Substitutions in a nanobody directed at a Deinococcus colicin immunity protein

The nanobody covered a mostly helical surface of a colicin immunity protein from Deinococcus, where a patch of nonpolar side chains lay beside a stretch rich in aspartate and glutamate. Every structure and every effect on binding described here was predicted by computation, and none was measured.

Target sequence: MDDSLNRDQLIALVRQLLQADVHDEDERGQILDTLQEQLLDPQLSDYIFWPDREMTAENIVDRARAYMPISLNWLPEQ

Starting nanobody: QVQLVESGGGSAQPGGSLRLSCAVSGSTDNLFTLGWFRQAPGKQRELVARIYSINGRINYADSVKGRFTISRDNGWNTVYLQSNSLKPEDSAVYYCNVKTFNNEEYTLDTYWGQGTQVTVSS

The two are predicted to dock like this:
Amino acid sequence: MDDSLNRDQLIALVRQLLQADVHDEDERGQILDTLQEQLLDPQLSDYIFWPDREMTAENIVDRARAYMPISLNWLPEQ
Amino acid sequence: QVQLVESGGGSAQPGGSLRLSCAVSGSTDNLFTLGWFRQAPGKQRELVARIYSINGRINYADSVKGRFTISRDNGWNTVYLQSNSLKPEDSAVYYCNVKTFNNEEYTLDTYWGQGTQVTVSS
């Protein structure tokens, strides 16, 4: 039930958002929410809705997966 | 490929209940959504209820909230719609709908059942 999506599945969802097809408003929102739960890059929506040069669904996913989520606020104490 | 077979349709009195079932077979490894749509004569097909397989979220049409309940078995082989407090305006053909990931094409594939008639007498 609660499973991570693999790279191919993430690409399929990003492609759905990029196609600019007429979609169910609830489904479009759920696709974006699903992506944001799986890909922690805070710029993910920018990649999708304001793509810079030749951003493909594959490139967007690979860039978002490479994001380093480490924050100075929670670094372990030594 | 996915095959969908609906059952459980029929006639009911206002205030009555029906339980619809959809048997899902074939390549079910890559399910994204499972749900029910309906179409009354002369109207557009509309969402009734949908489950997102990844997180289990459920989306209901406003017209059925509190009256209808969508569910599935643990293996995602059967999707149910428990339809309570039926009204004449619920009369329609109800279709099972499934979307799956297509990993080769990086797309979503959509599948529909043949439909099952629900008739609520006035």
């Amino acid at each position: 039930m609660d499973d991570s999506l693999n790279r191919d599945q993430l690409i399929a969802l990003v492609r759905q958002l990029l196609q600019a097809d007429v979609h169910d408003e609830d489904e479009r929102g759920q696709i974006l929410d699903t992506l944001q739960e799986q890909l922690l890059d805070p710029q993910l929506s920018d990649y999708i809705f304001w793509p810079d040069r030749e951003m493909t669904a594959e490139n967007i996913v690979d860039r978002a997966r490479a994001y380093m989520p480490i924050s100075l606020n929670w670094l372990p104490e030594q | 490929q996915v095959q969908l077979v609906e059952s459980g349709g029929g006639s009911a009195q206002p205030g009555g209940s029906l339980r619809l079932s959809c048997a899902v077979s074939g390549s079910t490894d890559n399910l994204f959504t499972l749900g029910w749509f309906r179409q009354a004569p002369g109207k557009q097909r509309e969402l009734v209820a949908r489950i997102y397989s990844i997180n289990g979220r459920i989306n209901y049409a406003d017209s059925v909230k509190g009256r209808f309940t969508i569910s599935r078995d643990n293996g995602w082989n059967t999707v149910y719609l428990q339809s309570n407090s039926l009204k004449p305006e619920d009369s329609a053909v109800y279709y099972c709908n499934v979307k799956t990931f297509n990993n080769e094409e990086y797309t979503l594939d959509t599948y529909w059942g043949q439909g099952t008639q629900v008739t609520v007498s006035s």

Residues were numbered sequentially along each chain, without an antibody numbering scheme. All substitutions were in the binder. Each design was compared with its parent, the best sequence up to that point.

G56D altered a CDR2 glycine that had no lasting contact with the target. The design came out level with the parent in the prediction and was not kept. The aspartate also failed to engage the target, which probably explains the lack of effect.

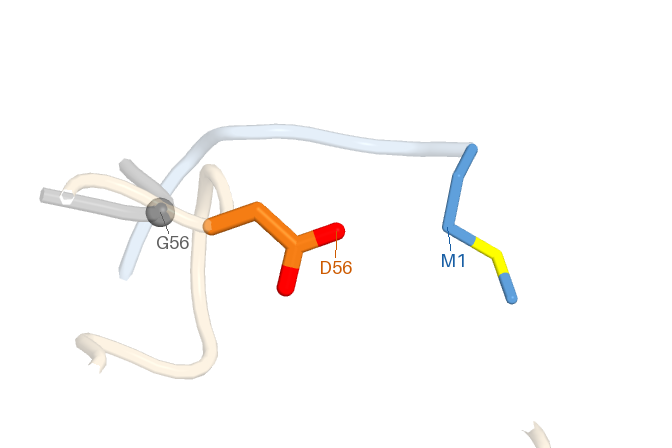
G56D near target M1, with the old side chain in gray, the new one in orange and target residues in blue. Only one of the repeated predictions is pictured each time, with dashes for its possible hydrogen bonds; the discussion ignores those that don't recur across predictions.

R57S replaced a CDR2 arginine that hydrogen-bonded to target Q30 and formed salt bridges with target D33 and E37. The prediction did not separate this design from the parent, which was retained. Serine only grazed Q30, so the salt bridges apparently contributed little, perhaps because exposed charges are nearly as well satisfied by water.

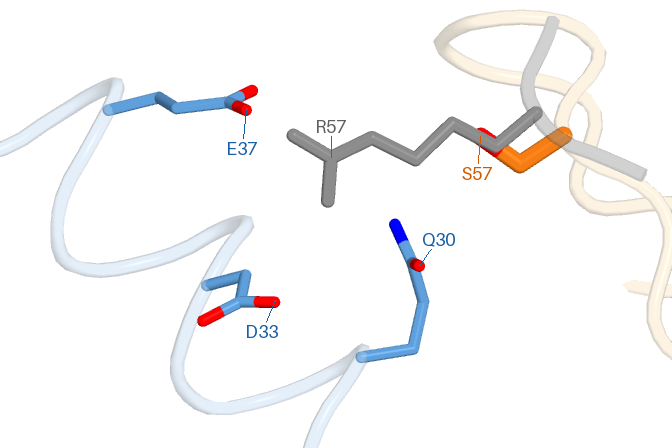
R57S with target Q30, D33 and E37.

Y106F removed the hydroxyl from a CDR3 tyrosine that lay against target D8, I11 and R15 and hydrogen-bonded to R15 through its backbone. The predicted outcome was unchanged, and tyrosine stayed. Phenylalanine preserved the D8 and I11 contacts and the backbone bond, although the packing against R15 lapsed, as did the salt bridge from binder R57 to target D33. The hydroxyl appeared dispensable.

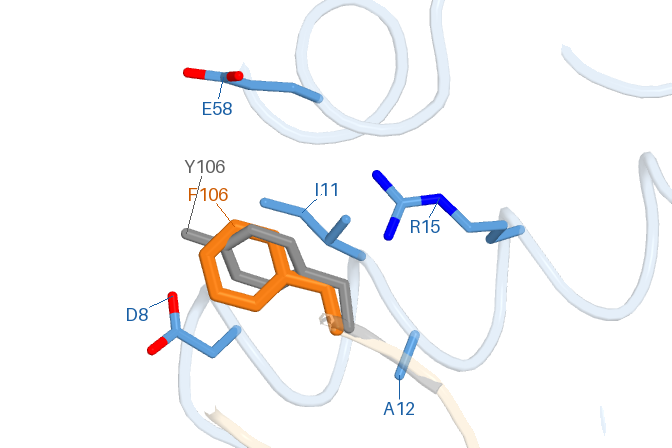
Y106F with target D8, I11, A12, R15 and E58.

N55Y changed a CDR2 asparagine that only brushed target E37. This design came out ahead in the prediction and became the parent. Tyrosine rested against target D3 and E37 and hydrogen-bonded to target Q38. Binder Y52 gained a hydrogen bond to target D26 and binder I54 reached target T34, while binder R57 lost its salt bridge to target D33. The larger side chain probably covered surface that asparagine had left open and helped seat the loop.

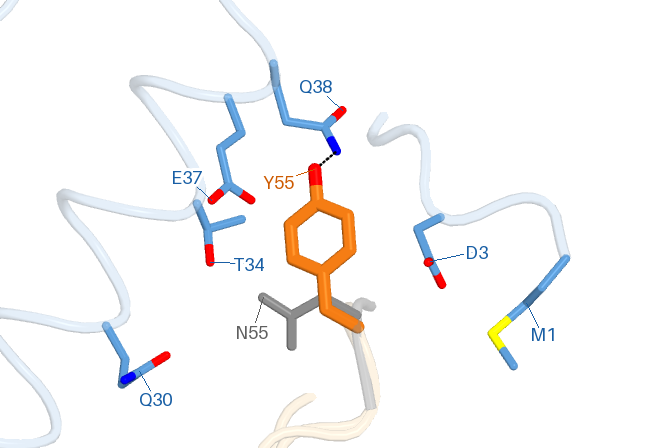
N55Y with target D3, T34, E37 and Q38.

Y55R exchanged that tyrosine, with its contacts to target D3, E37 and Q38, for a positively charged residue. The design fell behind in the prediction, so Y55 was kept. Arginine formed a salt bridge with E37 but gave up the other contacts, and binder R50, Y52 and N59 all lost their polar links to target D26. An added charge pair evidently did not make up for lost packing and a disturbed CDR2.

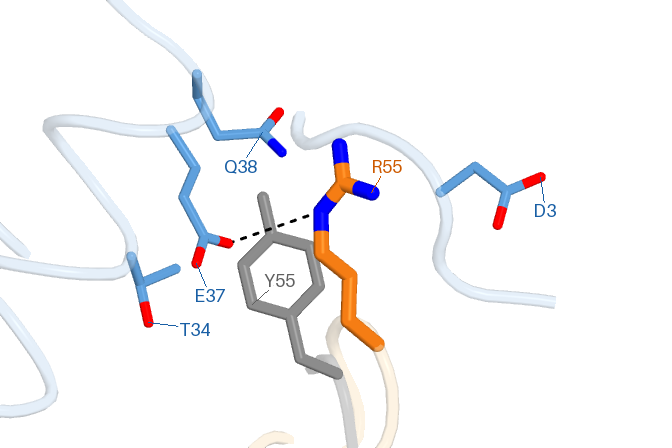
Y55R with target D3, T34, E37 and Q38.

Y52M replaced a CDR2 tyrosine that hydrogen-bonded to target D26 and lay across target E27 and Q30. The prediction placed it behind the parent, and it was dropped. Methionine touched target Q30 and T34 but no longer engaged D26 or E27, and binder N59 also lost its hydrogen bond to D26. A flexible side chain without a hydroxyl probably could not combine packing and hydrogen bonding as tyrosine had.

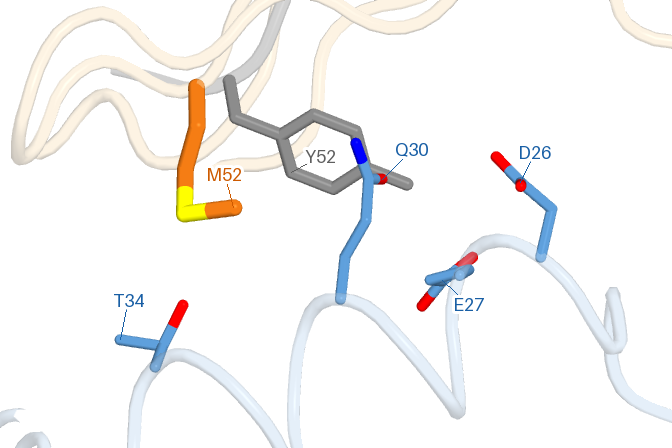
Y52M with target D26, E27, Q30 and T34.

R50I substituted a branched nonpolar residue for the CDR2 arginine that formed salt bridges with target D24 and D26. It came out far behind in the prediction and was discarded. The variant could not be placed reliably on the target, so its contacts were unknown. A plausible cause was that the clustered carboxylates had lost their counter-charge and faced a side chain unable to hydrogen-bond with them.

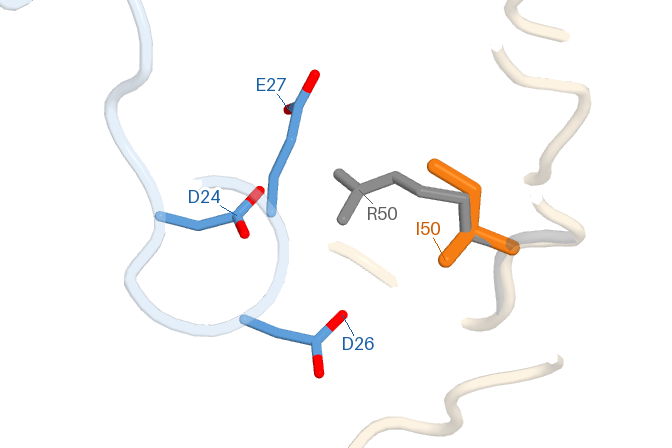
R50I laid onto the parent's pose, with target D24, D26 and E27.

F101H changed the CDR3 phenylalanine that sat against target L5, Q9, A12 and L13. This design finished far behind the parent in the prediction and was not carried forward. No dependable binding arrangement emerged. The smaller, more polar histidine ring was probably a poor match for a patch made largely of leucine and alanine.

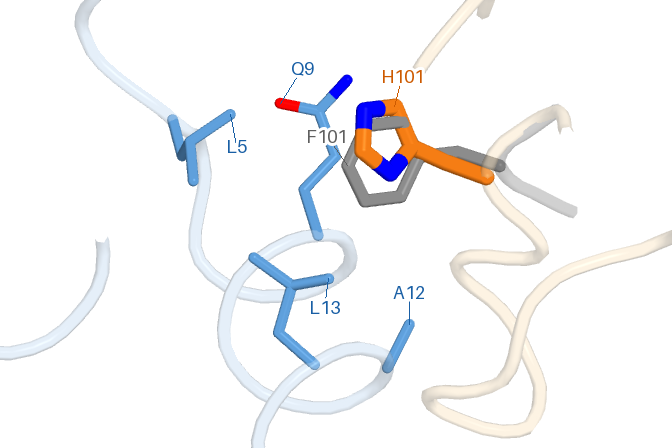
F101H laid onto the parent's pose, with target L5, Q9, A12 and L13.

Y106H replaced the CDR3 tyrosine that, in this parent, touched target D8 and I11. The prediction put the design ahead, and N55Y + Y106H became the parent. Histidine kept both contacts, hydrogen-bonded to D8 and made a backbone hydrogen bond to target R15. Elsewhere, binder N30 gained a hydrogen bond to target Q9, and binder Y52 gained one to the backbone of target E27. Since tyrosine and phenylalanine had behaved alike, the advantage probably came from a ring that could still pack while presenting a donor to D8.

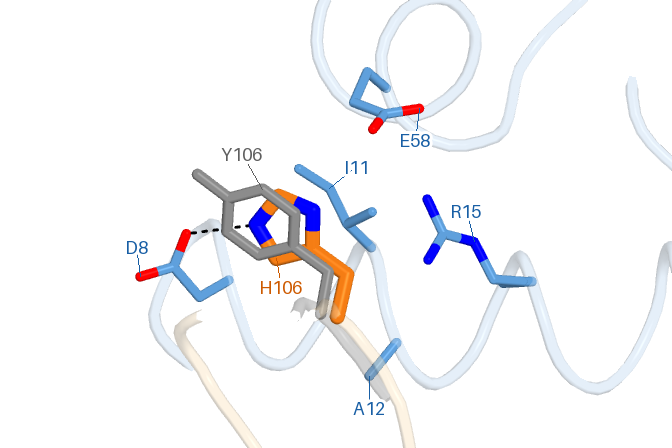
Y106H with target D8, I11, A12, R15 and E58.

R57T shortened the CDR2 arginine, which now packed against and hydrogen-bonded to target Q30 and paired with target E37. The design drew level in the prediction, leaving the parent in place. Threonine retained only the packing against Q30. Binder R50 and Y52 also lost their bonds to target D26, and Y52 its bond to the target E27 backbone. The contacts did not explain why these losses were tolerated, but the result agreed with R57S.

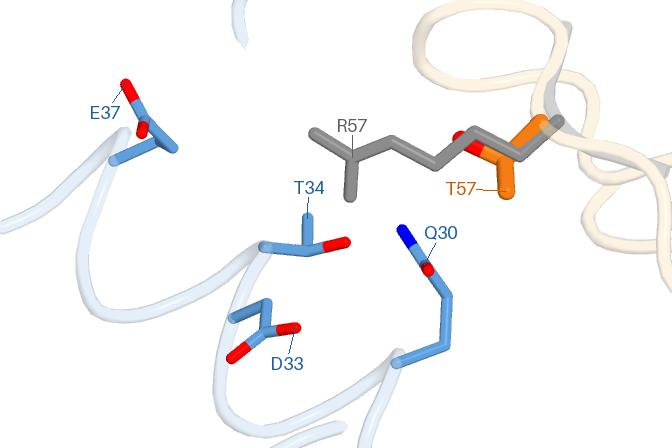
R57T with target Q30, D33, T34 and E37.

F32R put a charge in place of the CDR1 phenylalanine that rested on target L13 and I31. In the prediction it fell far behind, and F32 was retained. The model gave no trustworthy placement of the variant. Despite the target's overall acidity, this spot was nonpolar, and burying a charged group there was probably costly.

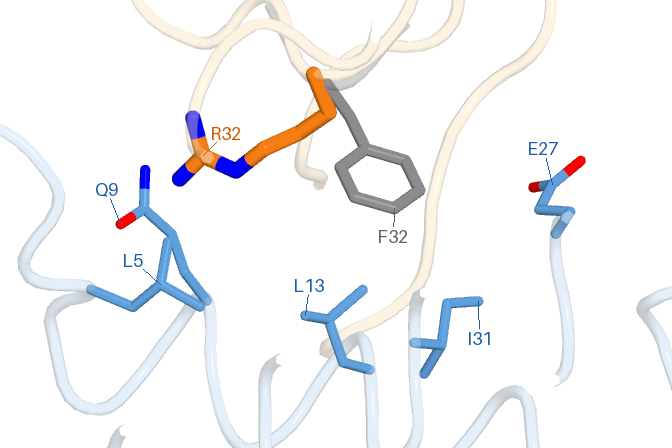
F32R laid onto the parent's pose, with target L5, Q9, L13, E27 and I31.

L108Q replaced the CDR3 leucine that contacted target L13 and Q16. The design came out far behind in the prediction and was set aside. Glutamine hydrogen-bonded to Q16 but no longer packed against either residue. Binder I54 gained contact with target D3, and binder Y52 lost its bond to the target E27 backbone. The new hydrogen bond was apparently a poor exchange for nonpolar cover over L13.

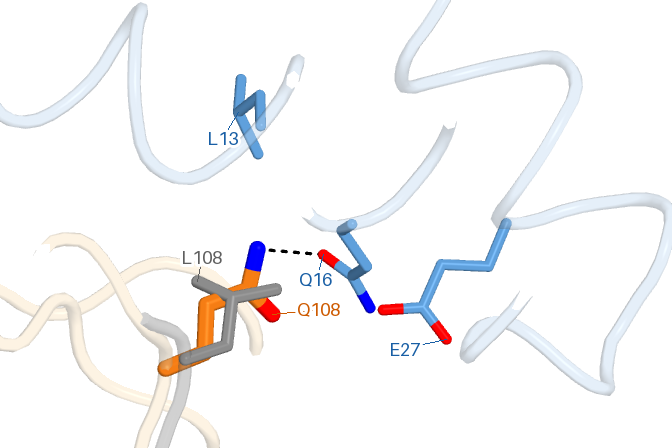
L108Q with target L13, Q16 and E27.

E105Y altered a CDR3 glutamate whose only contact was a backbone hydrogen bond to target R15. Predicted binding was essentially the same, and the parent stood. Tyrosine kept that bond and added nothing, as expected if the side chain lay clear of the target.

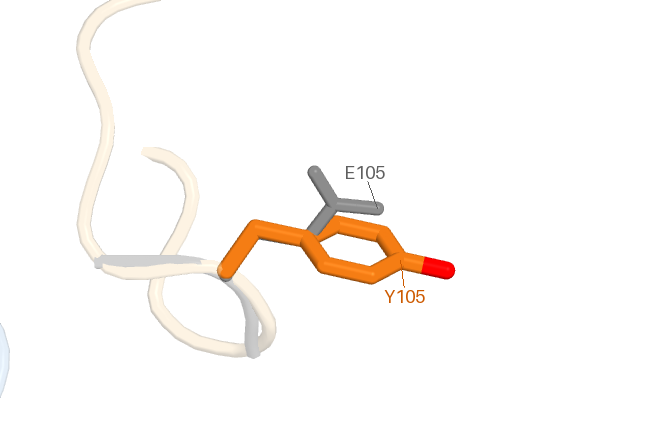
E105Y, with no target residue close enough to be drawn.

E105Q neutralized the same glutamate, whose backbone was bonded to target R15. It came out neither ahead nor behind in the prediction and was not adopted. The bond again persisted, suggesting that the main chain did the work regardless of side-chain size or charge.

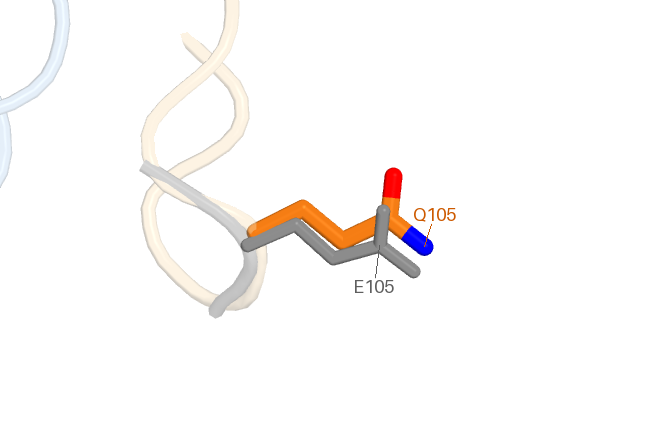
E105Q, with no target residue near enough to appear.

F101Y added a hydroxyl to the CDR3 ring that lay against target L5, Q9, A12 and L13. The prediction was about even, so phenylalanine remained. Tyrosine kept only Q9 and L13, while binder F32 gained contact with target E27. Hydrogen bonds lapsed from binder Y52, Y55 and R57 to target E27, D3 and Q30, respectively. Together with F101H, this suggested that the site needed a six-membered aromatic ring and could accommodate a hydroxyl without benefiting from it.

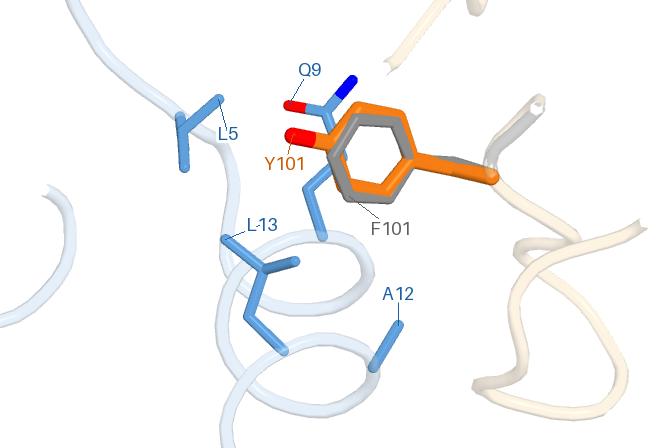
F101Y with target L5, Q9, A12 and L13.

Y55I replaced the CDR2 tyrosine that now touched target D3, T34 and E37, with hydrogen bonds from its backbone to D3 and from its side chain to target Q38. The design matched the parent in the prediction without displacing it. Isoleucine lay against target D33 and E37. Binder R57 switched its salt bridge from E37 to D33, binder R50 lost its bridge to target D26, and binder K99 stopped packing against target E27. Given the results with asparagine and arginine, uncharged bulk seemed to matter more at position 55 than the bond to Q38.

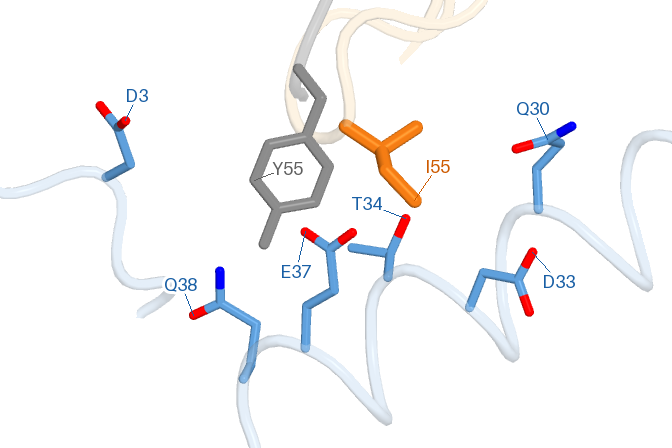
Y55I with target D3, D33, T34, E37 and Q38.

The best design overall was N55Y + Y106H. It came out far ahead of the starting nanobody in the prediction, and its interface was modelled with moderate confidence.

Final nanobody: QVQLVESGGGSAQPGGSLRLSCAVSGSTDNLFTLGWFRQAPGKQRELVARIYSIYGRINYADSVKGRFTISRDNGWNTVYLQSNSLKPEDSAVYYCNVKTFNNEEHTLDTYWGQGTQVTVSS

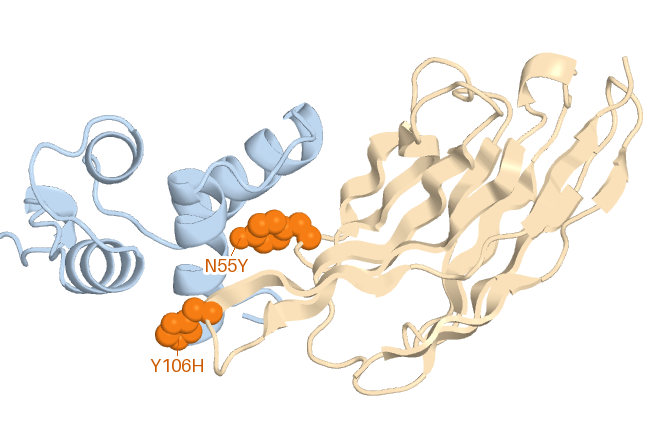
The final complex, with the target in pale blue, the binder in pale orange and the side chains introduced by N55Y + Y106H as orange spheres.

The predictions favored a binder that covered the nonpolar patch around target L13 with hydrophobic side chains: phenylalanine at binder position 32, phenylalanine or tyrosine at 101, and leucine at 108. Against the acidic stretch at target D24, D26 and E27, they favored arginine at binder position 50 and tyrosine at 52. Binder K99 also paired with target E27 but was never varied. The predicted gains came from bulky, uncharged character at binder position 55, near target E37, and from histidine at 106, hydrogen-bonded to target D8. Binder positions 56, 57 and 105 tolerated every substitution tried. The changes to avoid, according to the predictions, were placing charge or greater polarity directly against the L13 patch, removing the counter-charge at position 50, and trading the tyrosine at 52 or 55 for a long, flexible side chain, even one that offered a salt bridge.